Side-chain requirements of a nanobody modelled against zebrafish MYLIP-A

The target was MYLIP-A (mylipa), an E3 ubiquitin-protein ligase from Danio rerio, and the binder was a nanobody of 123 residues. All structures and binding outcomes described here were predicted by computation, and none was measured in an assay.

Target sequence: MLCHVTRPDAVVMEIEVDAKANGEDCLNKVCRKLGIIEVDYFGLQFSGSKGENLWLNLRNRISQQMDNLTPCRLRLRVKFFVEPHLILQEQTRHLFFMHVKEDLHRGHLRMCSEQAQELSALLAQAEFGDYNQNTAKYWYTELCGSEPNQTTINSIIAKHKALEGLSQASVEYQALQLVSSLEHYGVEWHWARDAEAQRLAIGVGPEGIAICRDDFSLVNRISYPIIQIATQSGKSVYLTVTKESSDSVVLLFKLISNRAASGLYRAITETHAFYRCDT

Starting nanobody sequence: QVQLVESGGGLVQPGGSLRLSCAASGFTFSQNTMTWVRQAPGKGPEWIATITSGGSTNRDDSTKGRFTISRDNAKNTLYLQMTSLKPEDTALYYCTADIRTYTKDEGSEYDYRGPGTQVTVSS

In silico complex, binder last:
């Protein structure tokens, strides 16, 4: 079975696995080919038939999870983010950086304008090197999504000039340090609806679950200690949470598909387990 | 409490027919994808057929044309109509639902399936 695995830097790898291979067999081959020993931070994603962004279950056969196997199209992504100083390999940090760069480009990172300007300078130094007055405006426009005003450009220029002579590895690490300080670092987002069919963005991260409106404004936070039971049934995910009074409240999230609901359920349970062990 | 209880198995001659039932309770049956699985002695579980909440079906090629999955949401019941039975169809048949539960205290996850109904095809 042939898999086309797209790296966070858009490079496509061809990986051959047994027809009965589990997800972890493919992930291990990818990481081995990349020289990554820190496999536990990564996973493989694929698109569902309704456009869902789904994690390949590493313990299950690939052939039972995917609609198209000719070729099997997968994406190597960071599944669990940790503080940058905990990452042992520079190649691992580089893949974290490329993941973060793509998230910034897609508008999935929220930060204040000063942080965005600082990150833009770090990204420009990493990708293009020292400040160059002839081309830098185009770089900053690409990173910001639209042409920045002159005050913003001048701020980015000043920050970029201050990075002169720094290596790609050094500024990538600084970029990860900056991004790791953001409120939503390591948060995985899921689209859902509540019991009244209102659209929600559910953020699953190291410290718990953020329930947001579709503009990412916070409605509520749920820490892992108060979650007693998580259940996935059909297209629905139920969380039984306990307040100080020992009363229980059941929260309902309905997703676009059974696979998406399974994805949210597994994000909650696996993220809790990963970071509980890390802390 | 989620329960799945299979029935309709038994001893049948080759070429015969059986209709298996799976009675479901403790969840909103109409919203779940349901699956039939069989397990022959000394073999691993074998997927037979799946039916979605909307009634769309998918079947394994080896039993295609002989086995038909269906559901009655008003009765919370899943069915497997089996025809042209062969000795190699001898197995324990059970149903599953797409329900998963994790509890805080154990960090445990478990899937729901029924105890199964035995089908024996003997010449």
């Amino acid at each position: 079975m042939l898999c086309h695995v797209t790296r966070p830097d858009a490079v496509v790898m061809e990986i051959e696995v047994d027809a009965k291979a589990n997800g972890e067999d493919c992930l291990n081959k990818v990481c081995r080919k990349l020289g990554i020993i820190e496999v536990d931070y990564f996973g493989l994603q694929f698109s569902g038939s309704k456009g869902e962004n789904l994690w390949l279950n590493l313990r299950n056969r690939i052939s039972q999870q995917m609609d198209n196997l000719t070729p099997c199209r997968l994406r190597l992504r960071v599944k669990f983010f940790v503080e940058p100083h905990l990452i042992l390999q520079e190649q691992t940090r580089h893949l974290f950086f490329m993941h973060v760069k793509e998230d910034l480009h897609r508008g999935h990172l929220r930060m204040c304008s000063e942080q965005a300007q600082e990150l833009s300078a770090l990204l420009a130094q990493a990708e293009f090197g020292d400040y160059n007055q002839n081309t830098a405006k185009y770089w900053y426009t690409e990173l910001c999504g639209s042409e920045p005003n002159q005050t913003t450009i001048n701020s980015i220029i000043a920050k970029h000039k201050a990075l002169e002579g720094l290596s790609q590895a050094s500024v990538e690490y600084q970029a990860l340090q900056l991004v790791s300080s953001l409120e939503h670092y390591g948060v995985e987002w899921h689209w859902a609806r509540d019991a009244e069919a209102q659209r929600l963005a559910i953020g699953v991260g190291p410290e718990g679950i953020a329930i947001c409106r579709d503009d990412f404004s916070l409605v509520n936070r749920i820490s892992y200690p108060i979650i007693q039971i998580a259940t996935q049934s059909g297209k629905s995910v139920y969380l039984t949470v306990t307040k100080e009074s020992s009363d229980s409240v059941v929260l309902l999230f309905k997703l676009i598909s059974n696979r998406a609901a399974s994805g949210l359920y597994r994000a909650i349970t696996e993220t809790h387990a990963f970071y509980r062990c890390d802390t | 409490q989620v329960q799945l209880v299979e029935s309709g198995g038994g001893l049948v001659q080759p070429g015969g027919s059986l209709r298996l039932s799976c009675a479901a309770s403790g969840f909103t049956f109409s919203q779940n994808t349901m699956t039939w699985v069989r397990q022959a002695p000394g073999k691993g579980p074998e997927w037979i057929a799946t039916i979605t909440s909307g009634g769309s079906t998918n079947r394994d090629d080896s039993t295609k044309g002989r086995f038909t999955i269906s559901r009655d949401n008003a009765k919370n019941t899943l069915y497997l109509q089996m025809t042209s039975l062969k000795p190699e169809d001898t197995a324990l048949y059970y149903c599953t639902a797409d329900i998963r539960t994790y509890t805080k205290d154990e960090g445990s996850e478990y899937d729901y399936r029924g105890p199964g109904t035995q089908v024996t095809v003997s010449s």

The modelled site comprised a target strand from Gln228 to Ser233, a helical surface from Asn258 to Arg276, and nearby residues including Tyr224, Ile227, Gly234 and a patch formed by Arg61, Gln64 and Asp67. Numbering is sequential along each chain and follows no antibody scheme. Each trial edited the template, meaning the best nanobody so far, and was compared with it. The first template was the starting design, which could not be placed on the target with confidence.

1. The first trial combined p.Asn58Ile in the binder's CDR2 with p.Arg100Leu in its CDR3. Neither original residue had a dependable contact. The variant was inferior by the score and was set aside. Its placement was also uncertain, so no contacts explained the cost of these two hydrophobic replacements.

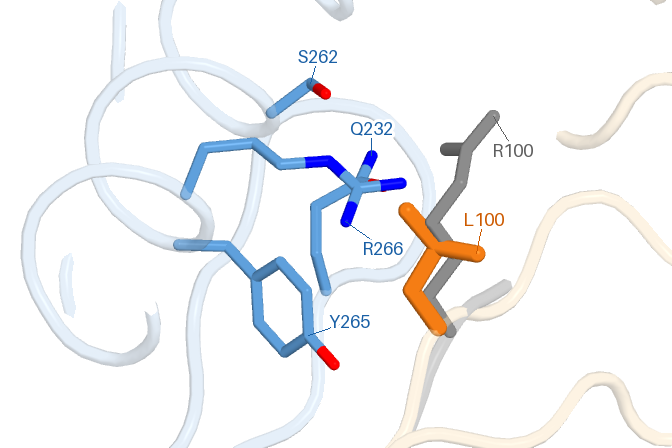
The p.Arg100Leu edit beside target Gln232, Ser262, Tyr265 and Arg266, with the old side chain gray, the new one orange and target residues blue, as in all close-ups. The close-ups each come from a single predicted structure, whose polar contacts are dashed; only those that persist from model to model count as bonds in the text.

2. Next, p.Asn58Phe was paired with p.Asp98Leu in CDR3, replacing an amide and an acid whose partners were undefined. The score judged this pair inferior, and the template stood. No reliable pose emerged, and the loss could not be assigned to either edit.

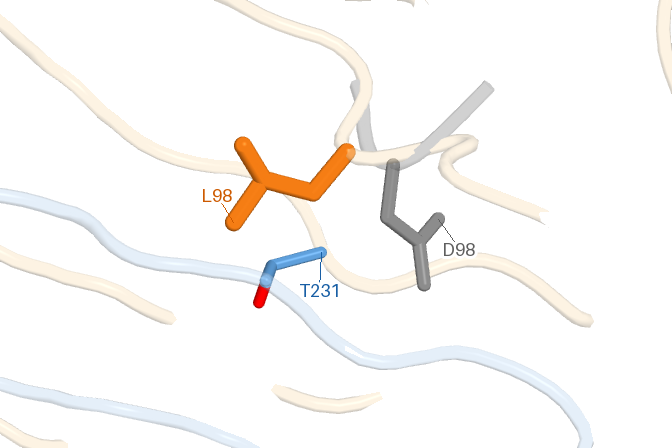
The p.Asp98Leu edit near target Thr231, with the old binder laid onto the new pose.

3. The edit p.Gln31Ser shortened a polar CDR1 residue that had no established contact. The result was about level with the template by the score and was not retained. The binding mode remained unresolved.

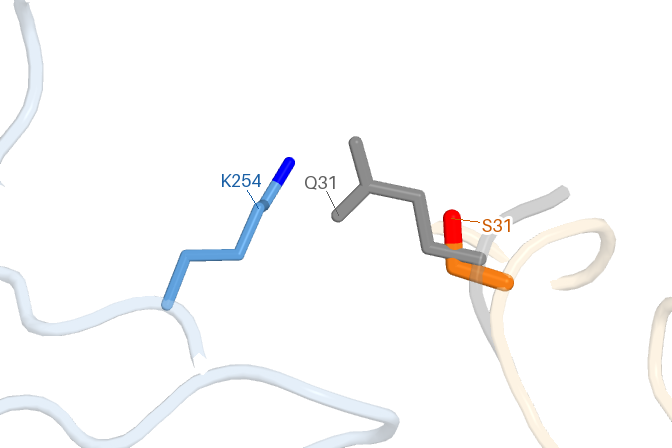
The p.Gln31Ser edit with target Lys254.

4. This trial joined p.Thr33Tyr in CDR1 to p.Asn58Met, again at positions without assignable partners. The variant proved superior by the score and became the template, carrying both edits forward. It adopted a confident pose, in which binder Tyr33 lay against target Asn258 while Met58 only grazed target Gln64 and Asp67. An aromatic ring offers a broader packing surface than threonine and may have helped to seat the binder, although this trial did not separate the two edits.

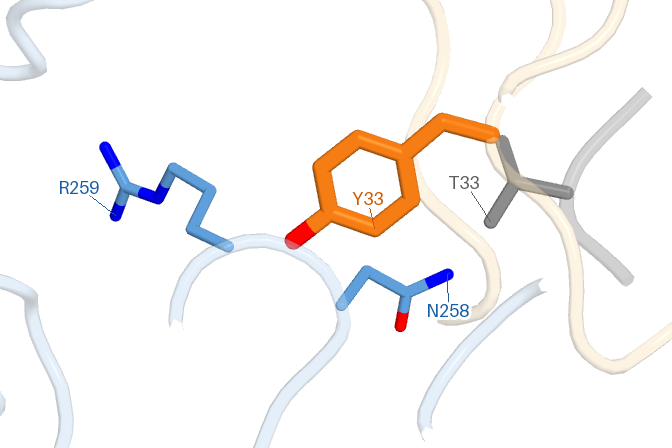
The p.Thr33Tyr edit with target Asn258 and Arg259.

5. The reversion p.Tyr33Thr was made together with p.Ile99Met in CDR3. In the template, Tyr33 rested on target Asn258 and Ile99 on target Ser233. By the score the variant was far inferior, and it was discarded. It no longer had a dependable pose. Loss of the ring, a more flexible side chain beside the target strand, or both could have been responsible.

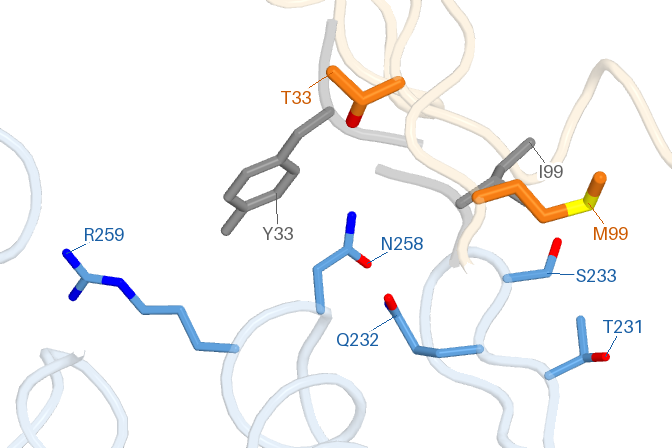
The p.Ile99Met and p.Tyr33Thr edits with target Thr231, Gln232, Ser233, Asn258 and Arg259.

6. Here p.Tyr33Thr accompanied p.Ile99Val, altering the same contacts with target Asn258 and Ser233. This pair too was far inferior by the score, leaving the template in place. The binder could not be positioned reliably. Because valine keeps the branching of isoleucine and is only one carbon smaller, suspicion fell more heavily on the reversion.

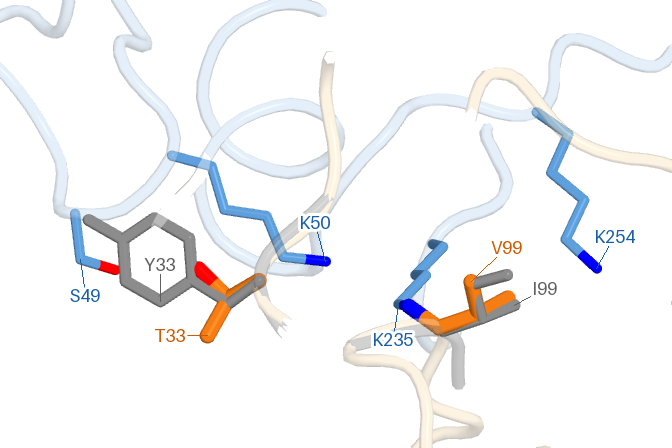
The p.Ile99Val and p.Tyr33Thr edits with target Ser49, Lys50, Lys235 and Lys254, the old binder laid onto the new pose.

7. The edit p.Arg100Val was combined with p.Tyr33Thr, which removed the ring beside target Asn258. Binder Arg100 had formed a main-chain hydrogen bond with target Gln232 and leaned on target Tyr265. A far inferior score excluded the variant, whose contacts could not be assigned. Valine may have been too short to reach Tyr265, but its effect was confounded with the reversion.

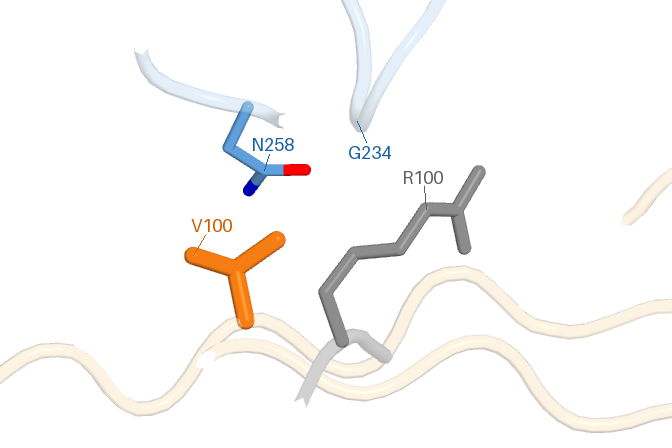
The p.Arg100Val edit with target Gly234 and Asn258, the old binder laid onto the new pose.

8. In this trial p.Tyr33Thr came with p.Asp98Ser. Both original residues met target Asn258, Tyr33 by packing and Asp98 by a hydrogen bond, and Asp98 also had a backbone hydrogen bond to target Gln232. The outcome was far inferior by the score, and neither edit was kept. Once more there was no trustworthy pose. The shared loss of Tyr33 was the simplest explanation for trials 5 to 8, although that edit was never tested alone.

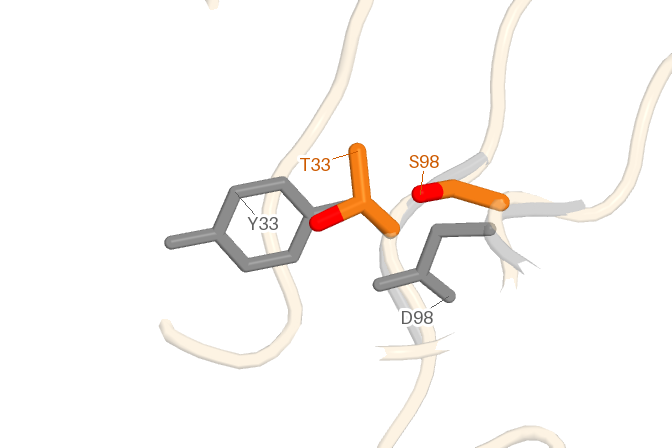
The p.Asp98Ser and p.Tyr33Thr edits, with the old binder laid onto the new pose and no target residue close enough to draw.

9. The edit p.Gln31Ser was repeated, now on the template bearing Tyr33 and Met58, where Gln31 made a backbone hydrogen bond to target Asn258. The variant was superior by the score, and Ser31 entered the template. Serine preserved that bond, while in CDR3 binder Glu109 gained a salt bridge with target Arg266. The local contact did not explain the gain, though a smaller side chain may have let the binder settle differently. Comparison with trial 3 suggested that the benefit depended on an already established pose.

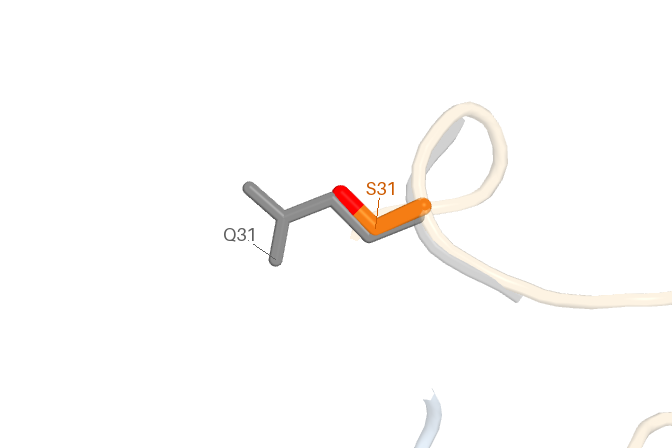
The p.Gln31Ser edit, with no target residue close enough to draw.

10. In CDR3, p.Tyr102Leu replaced a residue that paired its main chain with target Ala230, made a backbone hydrogen bond to target Tyr265, and packed against Tyr265 and Thr269. This single edit left the design far inferior by the score and was rejected. A confident placement was lost. Leucine can make the same main-chain bonds, so the likely deficit was the tyrosine side chain, whose flat ring and longer reach appeared to suit the target helix.

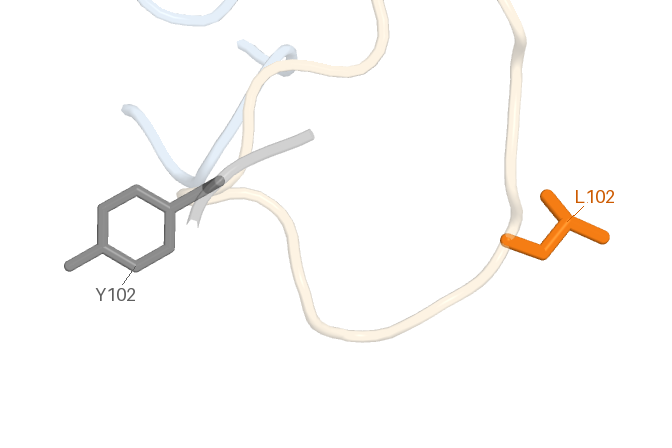
The p.Tyr102Leu edit, with the old binder laid onto the new pose and no target residue close enough to draw.

11. Further along CDR3, p.Lys104Met removed a positive charge. Lys104 had hydrogen-bonded to the backbone of target Pro225, and had both packed against target Gln228 and paired with its main chain. The score rated the variant superior, and it became the template. Met104 kept both Gln228 contacts, added packing against target Tyr224, Ile227 and His272, and made a backbone hydrogen bond to target Arg276. The Pro225 bond was lost, as was that from binder Tyr102 to target Tyr265. A flexible, uncharged side chain probably fitted this partly hydrophobic recess well enough to outweigh those losses.

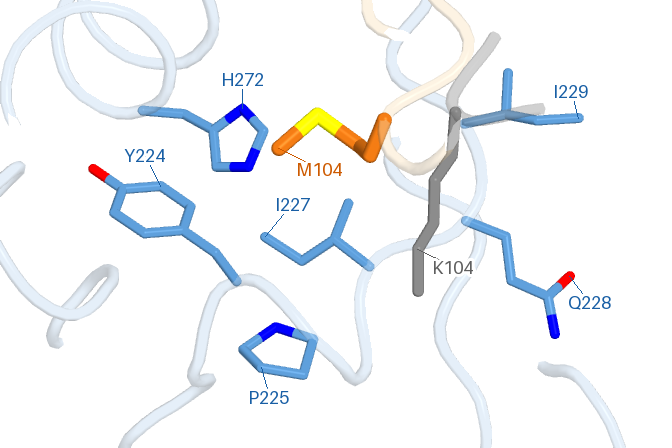
The p.Lys104Met edit with target Tyr224, Pro225, Ile227, Gln228, Ile229 and His272.

12. The edit p.Tyr33His was coupled with p.Glu109Ile. Tyr33 had packed against target Asn258, while Glu109 had packed against and hydrogen-bonded to target Tyr265 and formed the salt bridge with Arg266. The pair was far inferior by the score and was dropped. His33 still lay against Asn258 and added a hydrogen bond to it, whereas Ile109 scarcely reached Tyr265. Elsewhere, binder Asp60 lost its salt bridge with target Arg61, Arg100 exchanged a hydrogen bond to target Gln232 for one to Ser262, Met104 left target Tyr224, and Tyr102 gained packing against target His272. Removal of the acid was a plausible cause, but a cost from histidine could not be excluded.

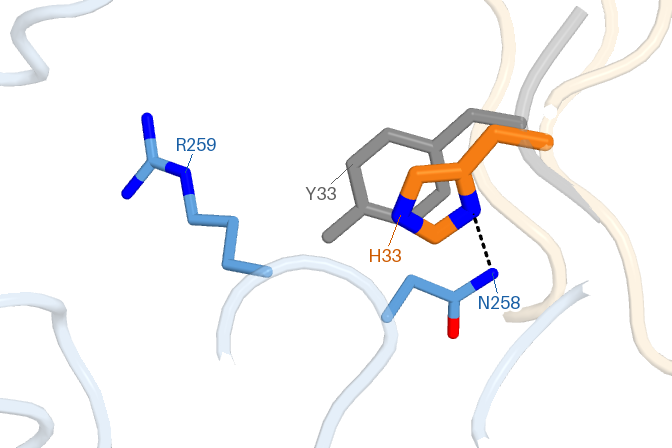
The p.Tyr33His edit with target Asn258 and Arg259.

13. With p.Arg100Gln, a neutral amide replaced an arginine that hydrogen-bonded to target Gln232 and rested on Tyr265, close to the like charge of target Arg266. The score was essentially unchanged, so the template kept arginine. Gln100 preserved the Gln232 and Tyr265 contacts and added a hydrogen bond to target Ser262. Binder Glu46 and Glu109 gained salt bridges with target Arg61 and Arg59, respectively, but Met104 lost its bond to target Arg276 and Glu109 its packing against Tyr265. These losses may have offset the new bonds and any relief of repulsion.

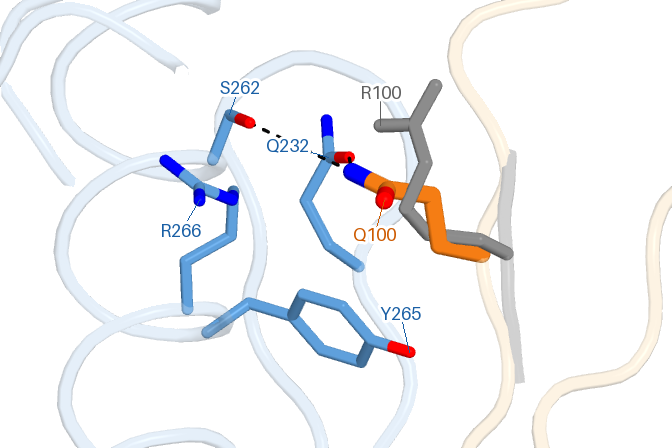
The p.Arg100Gln edit with target Gln232, Ser262, Tyr265 and Arg266.

14. The CDR2 edit p.Met58Tyr replaced a residue that only brushed target Gln64, Asp67 and Arg259. Variant and template were comparable by the score, and methionine stayed. Tyr58 hydrogen-bonded to Asp67 and Arg259 and packed against Asp67. These additions brought no evident benefit, perhaps because bonds to exposed charged groups largely replace bonds to water.

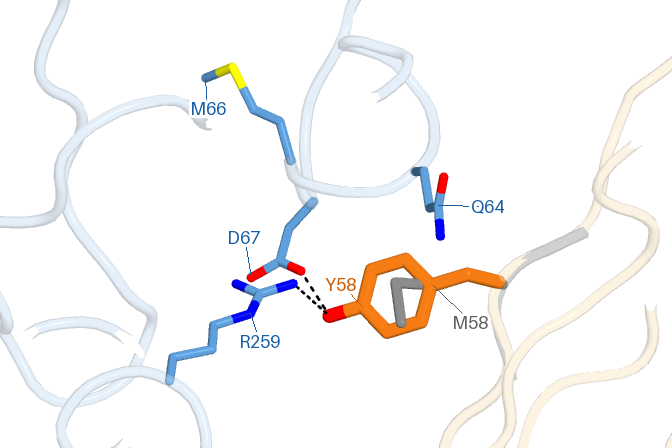
The p.Met58Tyr edit with target Gln64, Met66, Asp67 and Arg259.

The best design overall was that of trial 11, which differed from the start by p.Gln31Ser, p.Thr33Tyr, p.Asn58Met and p.Lys104Met. It was far superior to the starting design by the score, and its interface was predicted with confidence.

Final nanobody sequence: QVQLVESGGGLVQPGGSLRLSCAASGFTFSSNYMTWVRQAPGKGPEWIATITSGGSTMRDDSTKGRFTISRDNAKNTLYLQMTSLKPEDTALYYCTADIRTYTMDEGSEYDYRGPGTQVTVSS

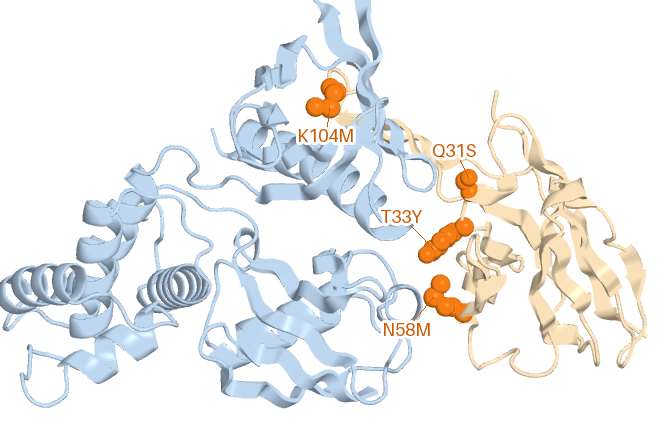
The whole final complex, with the target pale blue, the binder pale orange and the side chains that differ from the start as orange spheres.

Taken together, the predictions favored a CDR3 running along the target strand, with binder Asp98, Arg100, Tyr102 and Met104 making main-chain hydrogen bonds to target Gly234, Gln232, Ala230 and Gln228, respectively. Among side chains, they favored tyrosine at binder position 102 against target Tyr265 and Thr269, methionine at 104 among target Tyr224, Ile227 and His272, and a small serine at 31 once the pose was established. Tyrosine at 33 against target Asn258 and an acid at 109 facing target Arg266 also appeared preferred, although that evidence came from paired edits. In the framework, Trp47 and Asp60 met target Gln64 and Arg61 but were never varied.

Binder position 100 accepted arginine or glutamine, and position 58 methionine or tyrosine, so additional hydrogen bonds did not by themselves improve predicted binding. The predictions argued against leucine at 102 and lysine at 104 and, less directly, against threonine at 33 and a hydrophobic replacement for Glu109.